Designing a minibinder against translation initiation factor IF-3

The target was bacterial translation initiation factor IF-3, which helps the small ribosomal subunit begin protein synthesis. The sequence used may represent only part of the protein.

Target sequence: MNERIRVREIRVIDDTGQQLGIMPPPAALAIAKQKGLDLVEISPTAVPPVCRIMDFGKYQYQEQKRTREAKKHQKVILVKEIKFRPKVDEHDYQFKKKHIERFLEEGDKVKATIFFRGREMAHPEIGRRILERLVQDLVEVAVAESMPRMEGNQMHTILSRKPQGGGGKSKAAPAAASATTK

Starting binder, 73 residues: QEVRGLIEFFFKDLPEPLREAAIAALPEDERRLVEEARSAGIDSLSPEELRQIDEIIMRYFFRHGRVRRTRSQ

Modelled complex:
Amino acid sequence: MNERIRVREIRVIDDTGQQLGIMPPPAALAIAKQKGLDLVEISPTAVPPVCRIMDFGKYQYQEQKRTREAKKHQKVILVKEIKFRPKVDEHDYQFKKKHIERFLEEGDKVKATIFFRGREMAHPEIGRRILERLVQDLVEVAVAESMPRMEGNQMHTILSRKPQGGGGKSKAAPAAASATTK
Amino acid sequence: QEVRGLIEFFFKDLPEPLREAAIAALPEDERRLVEEARSAGIDSLSPEELRQIDEIIMRYFFRHGRVRRTRSQ
């Protein structure tokens, strides 16, 4: 590096977050060296550019560690499958609905599937009614990601946990999900 | 003790379109904190709040900017 002052000056923030003022880069480098730290360019497009004196290696390590810890605590979302027959009785329906509620509470998604056999395939509306009932029965805790779809001898929909909290202004999912089942 | 330099740059010197883009890119919890700090004013923030905002802004530049070490050699 030339000892001559470059054309540009920089704004320097020290390791405690205080501004040291505007100075030529060689002066800022000298300060960083005296402290055993780095001169780190934060915003090169500012006028003057903004730099910070800090232990950049330590910062990088801490950020990598923080990201690793966040991923370690990240929940794995599974898709659980719950199967129904077109002629499911009320007891079996309620039993399976309770399992679906439990899976959703745990943060998992649920694939609710109707399995048709033989003549039952001529009456897809029976299965659709079960899935529509299920979506409506769970409207307070779940949203359907899609309308029921027939694929081969199966009809399914995927349920996910309804978003919690009051930030629903960008997400009117409960009403929309209910509408799509009609 | 007063972690204000980067915060002052971010709110006062960064061009508004870039500031708004940065705030919009933050995770919701961090965005809320930064917007509350902007609304309340930097002078009303406690030392811990200032440190928190500084960390959020520094992390943004680290993730999205060209933060790099200038060689001391």

The site on the target included strand residues R11, I13 and D38 to S43, a loop from T16 to Q19, and helical surfaces at P25 and L29 and from F56 to T67. None of these binders was made or assayed; their structures and binding outcomes were all computed. Each design introduced substitutions into the reference, the best binder so far, and was compared with it.

The first design carried R66→M, and predicted affinity stayed about level. In the binder's C-terminal loop, the arginine had only grazed target E41. Methionine packed against target P44 and made a backbone hydrogen bond with S43, while binder F9, L14 and F61 also reached P44. These added contacts brought no clear advantage, and the starting binder remained the reference.

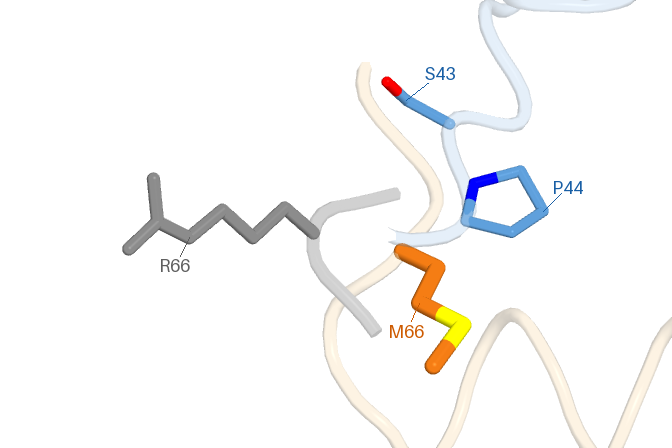
R66→M near target S43 and P44, with the old side chain in gray, the new one in orange and target residues in blue. Only one of the repeated predictions is pictured each time, with dashes for its possible hydrogen bonds; only those that persist from model to model count as bonds in the text.

With Q1→L, computed binding hardly moved. The binder's first residue had brushed target T16, and leucine brushed both T16 and Q18. A hydrophobic group probably gains little at a chain end that buries so little surface.

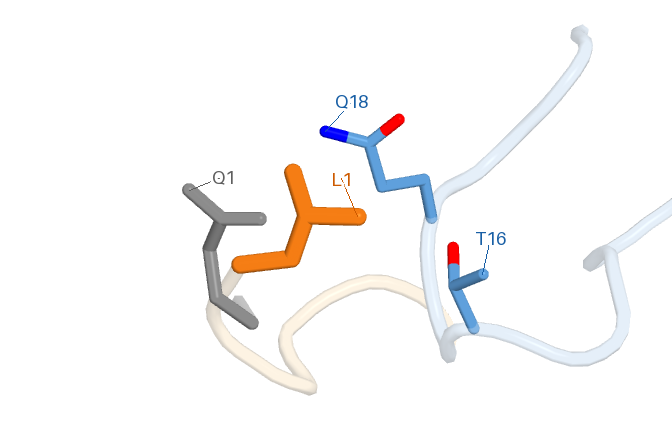
Q1→L beside target T16 and Q18.

The pair M58→H and R68→K had a strongly negative predicted effect. M58, in the binder's fourth helix, had rested on target I42, M54 and Y59, and loop residue R68 had made a backbone hydrogen bond with target E41. The variant could not be placed reliably. A polar histidine may suit that hydrophobic patch poorly, but the two substitutions were not separated.

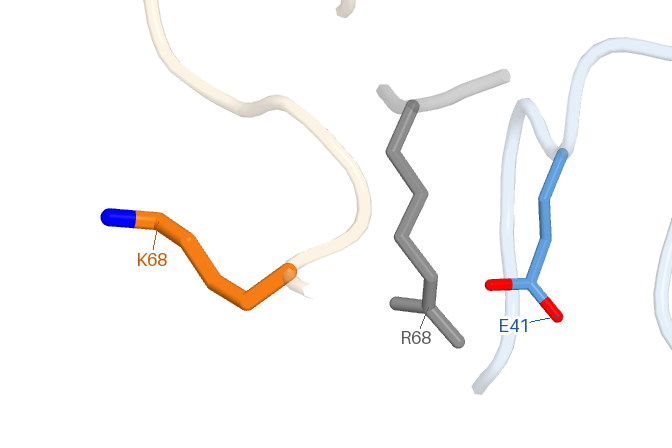
R68→K near target E41, with the variant superimposed on the earlier design's pose.

Combining D13→F, R59→W and R66→Q made the modelled interface deteriorate sharply, leaving no dependable pose. Binder D13 and R66 had only lightly touched target R11 and E41, respectively. R59, in the fourth helix, had formed a salt bridge with target E63 and lain against the target's own R66 despite their like charges. Tryptophan cannot make that bridge, which was one possible cause among three changes.

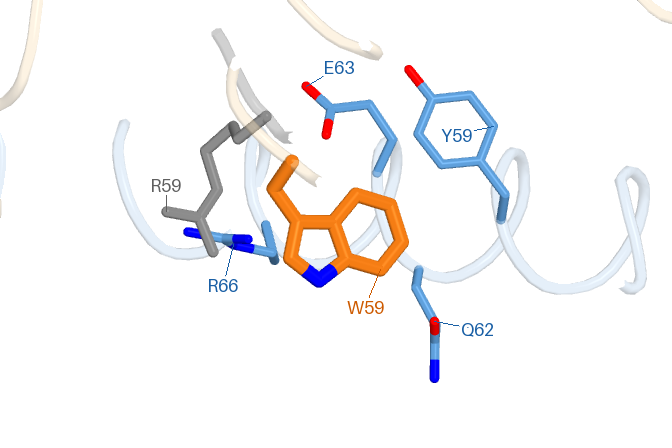
R59→W with target Y59, Q62, E63 and R66.

F61→W together with S72→F left predicted affinity essentially unchanged. The fourth-helix ring at position 61 moved from target I42 to S43. In the tail, where serine had made no lasting contact, phenylalanine covered target P25 and L29. A gain may have offset a loss, or both may have been neutral.

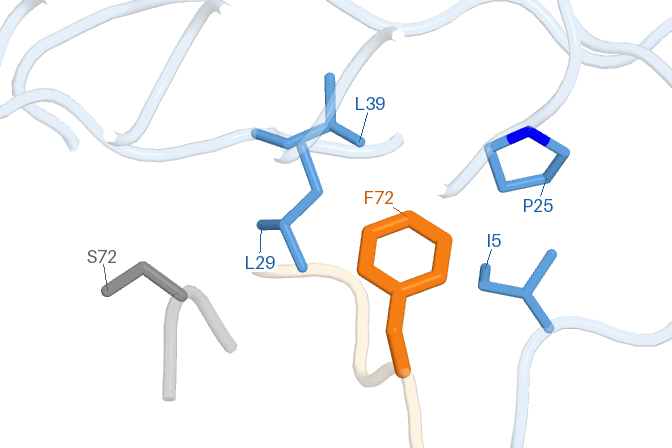
S72→F near target P25, L29 and L39, with the old binder superimposed on the new pose.

The next design combined M58→F, Y60→F and T70→Y, and its predicted effect was neutral. F58 kept the methionine's partners and added target R52, suggesting that the patch had room for a hydrophobic ring. Position 60 stayed out of steady contact. Y70 retained the tail's backbone hydrogen bond with target L39 and spread over P25, L29, L39 and E41, and binder R63 gained a salt bridge with target E63. The reference nevertheless stayed the same.

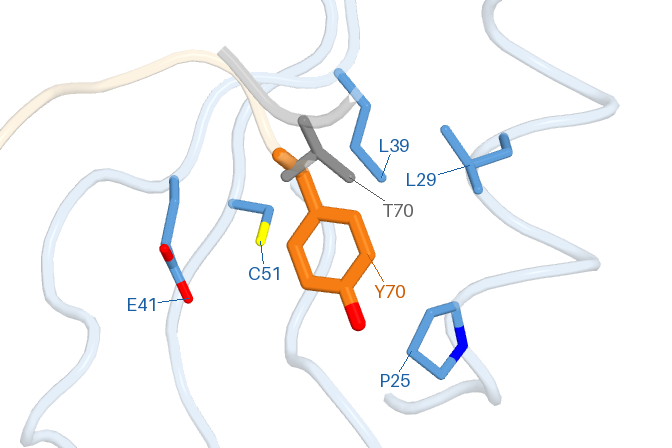
T70→Y among target P25, L29, L39 and E41.

F62→L alone sent computed binding far down. From the fourth helix, the phenylalanine had pressed against target F56, Y59, Q60 and E63; with leucine, no convincing pose emerged. Leucine is hydrophobic too, so this surface appeared to need the breadth and flatness of an aromatic ring.

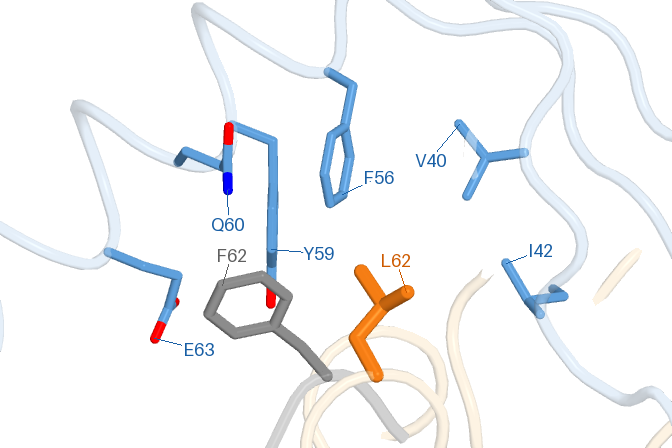
F62→L near target F56, Y59, Q60 and E63.

At the same position, F62→Y was expected to enhance affinity. Tyrosine kept the ring and the same target partners. Its hydroxyl may suit the polar edge formed by target Q60 and E63, although no new hydrogen bond was seen. This design became the reference.

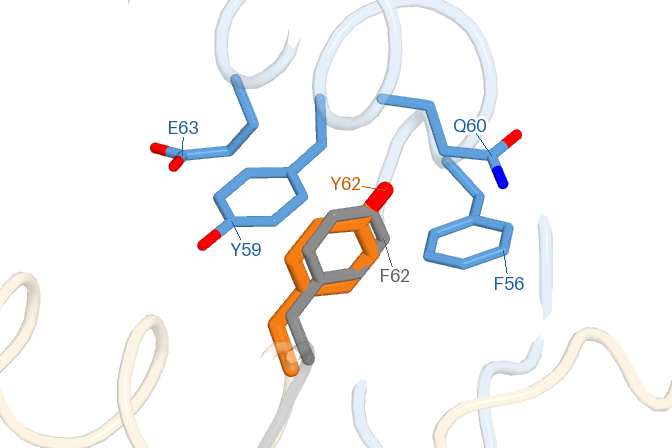
F62→Y against target F56, Y59, Q60 and E63.

Predicted affinity fell with R4→A. In the binder's N-terminal loop, R4 had made a backbone hydrogen bond with target G17, which alanine merely grazed. Since the bond used main-chain atoms, the arginine side chain presumably helped indirectly, perhaps by positioning the loop.

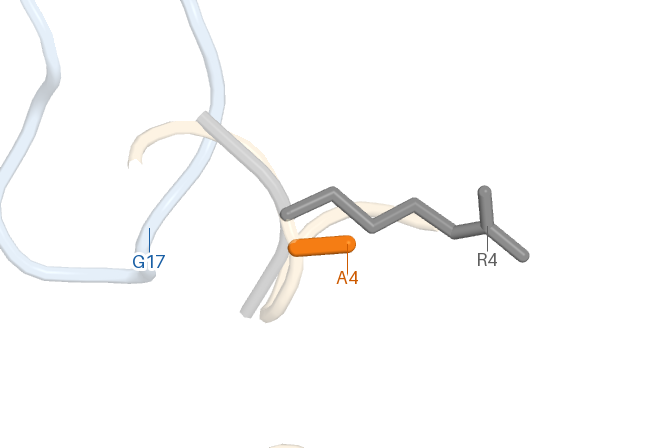
R4→A next to target G17.

With V3→P and G5→A, the modelled interface improved. Position 3 stayed in light contact with the target's T16 loop. A5, in the first helix, kept glycine's backbone hydrogen bond with target G17, lost one to Q19, and packed on I13, Q18 and Q19. Alanine adds a methyl group and favors helices, while proline restricts a loop, so either could have helped. Both were carried forward.

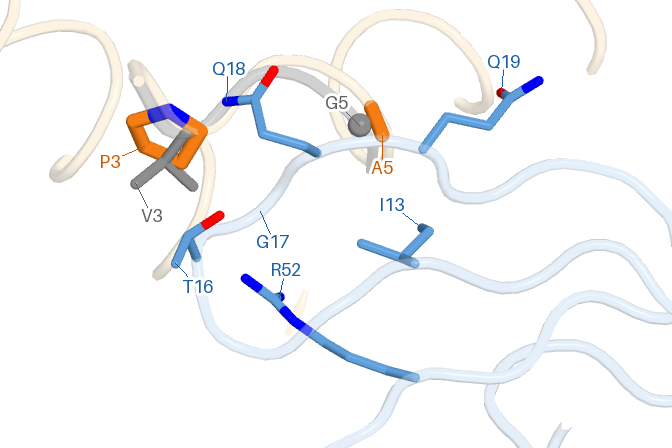
V3→P and G5→A near target I13, T16, G17, Q18 and Q19.

E2→N with F61→W was expected to reduce affinity greatly. The backbone of binder E2 had hydrogen-bonded to target Q18, whereas N2 only skimmed T16, and the bond between binder R4 and target G17 disappeared as well. W61 kept target I42 and added S43. The lost bonds pointed to a disturbed N-terminus, though neither substitution was tried alone.

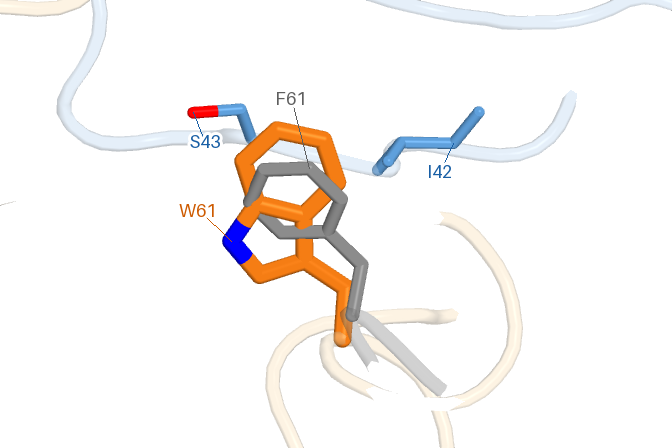
F61→W beside target I42 and S43.

After V67→Y, computed binding went down steeply. In the binder's C-terminal loop, valine had sat against target I42 and F56; tyrosine kept only F56. Binder R69 also stopped packing on target D38, and new contacts from binder L6 to target I42 and binder F61 to target S43 did not compensate. The ring was probably too large for the valine's niche.

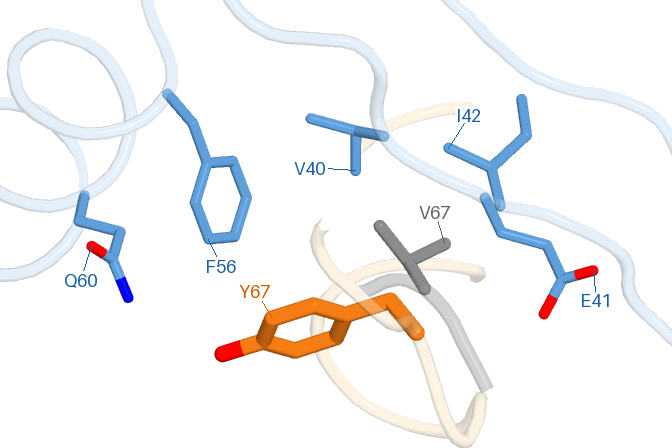
V67→Y near target E41, I42 and F56.

E2→G raised predicted affinity. Glycine preserved the backbone hydrogen bond to target Q18, and binder P3 now packed on target G17. The glutamate side chain was evidently dispensable, and glycine's conformational freedom may have let the N-terminus settle closer. This became the new reference.

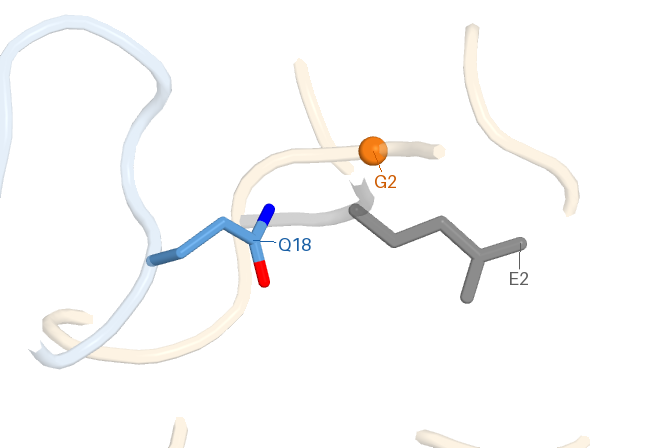
E2→G beside target Q18.

For P3→L, A24→L and E28→R together, the predicted effect was heavily negative. L3 traded proline's packing on target G17 for glancing contacts with T16, G17 and R52, and the hydrogen bond from binder G2 shifted to the backbone of target Q18. Positions 24 and 28, in the second and third helices, had no steady target contact before or after. Either a loosened N-terminus or a change within the binder's fold could have been responsible.

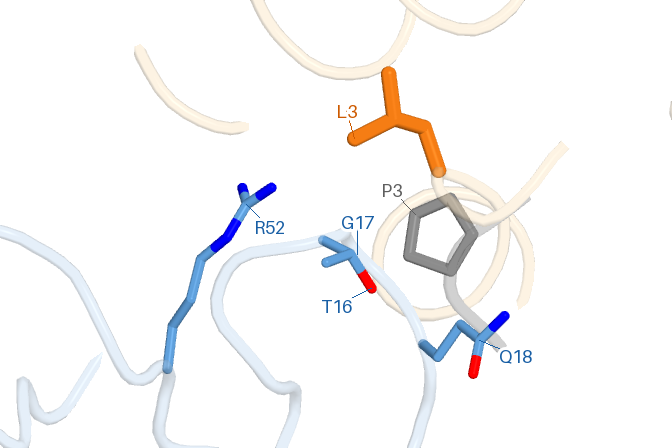
P3→L near target T16, G17, Q18 and R52.

F9→W made little difference to computed binding. This first-helix ring already lay on target S43, A46 and V50, and the larger indole also reached R11. The site accepted either aromatic residue, and the reference kept phenylalanine.

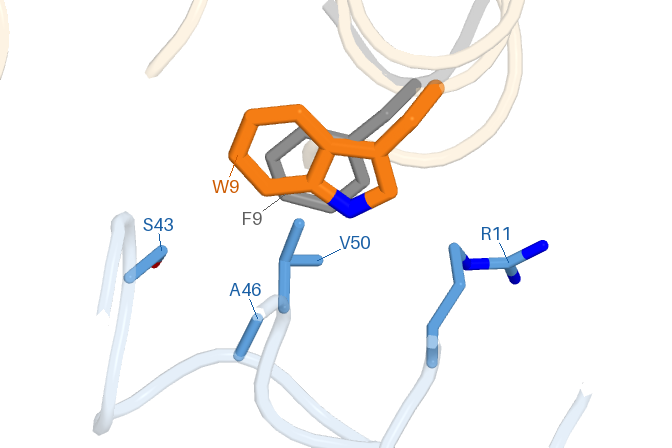
F9→W with target R11, S43, A46 and V50.

When F9→W was combined with D29→Y and T70→F, predicted affinity rose. W9 made the same contacts as it had alone, and position 29, in the third helix, stayed clear of steady target contact. Threonine 70 had been touching target L29 and L39; phenylalanine extended this to P25 and E41, giving up a side-chain hydrogen bond to L39 but keeping the backbone one. That wider cover was a plausible contributor, but it was not isolated, and tyrosine had made the same contacts in an earlier neutral combination. All three substitutions were kept.

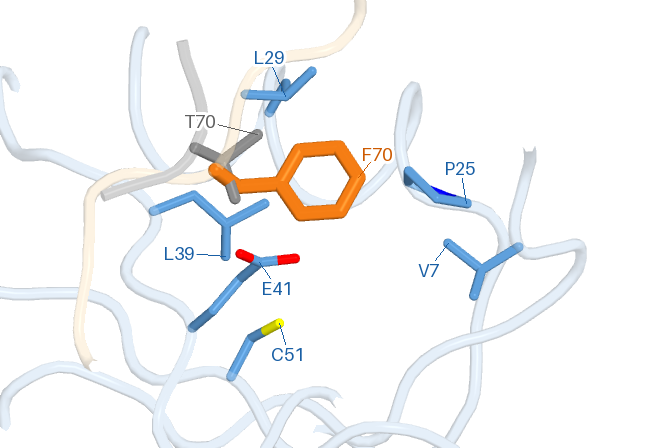
T70→F among target P25, L29, L39 and E41.

That design was the best overall, with a confidently modelled interface and predicted binding far above that of the start. It carried E2→G, V3→P, G5→A, F9→W, D29→Y, F62→Y and T70→F.

Final binder: QGPRALIEWFFKDLPEPLREAAIAALPEYERRLVEEARSAGIDSLSPEELRQIDEIIMRYFYRHGRVRRFRSQ

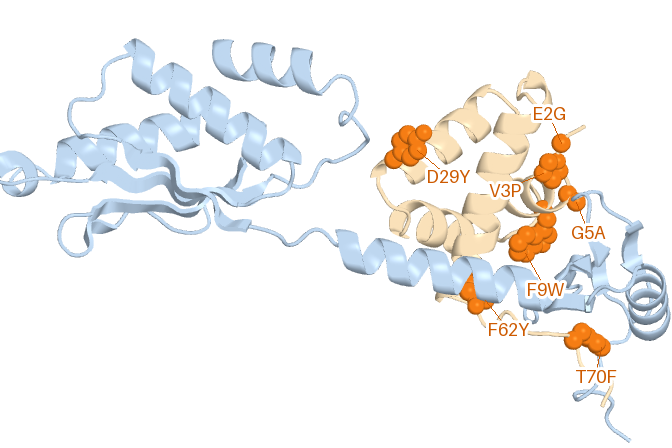
The final complex, with the target in pale blue, the binder in pale orange and the side chains that differ from the start as orange spheres.

The predictions favored an aromatic residue at binder position 62, preferably tyrosine, against target F56 and Y59, and a compact valine at 67 between target I42 and F56. At the N-terminus, they favored G2, P3, R4 and A5, holding the backbone against target G17 and Q18. The best design also placed hydrophobic side chains at 58 and 61 on target I42, and aromatic rings at 9 on target V50 and at 70 on target P25 and L29. Binder R68 and F70 made backbone bonds to the target's L39 to E41 strand. Salt bridges joined binder D13 to target R11, D54 to R52, R59 and R63 to E63, R68 to E41 and R69 to D38, although their individual worth was not established.

The clearest things to avoid were leucine at 62, tyrosine at 67 and alanine at 4, each predicted to weaken binding on its own. Asparagine at 2, leucine at 3, histidine at 58 and tryptophan at 59 were suspect, but appeared only in combinations. Extra contacts alone often left predicted affinity where it was.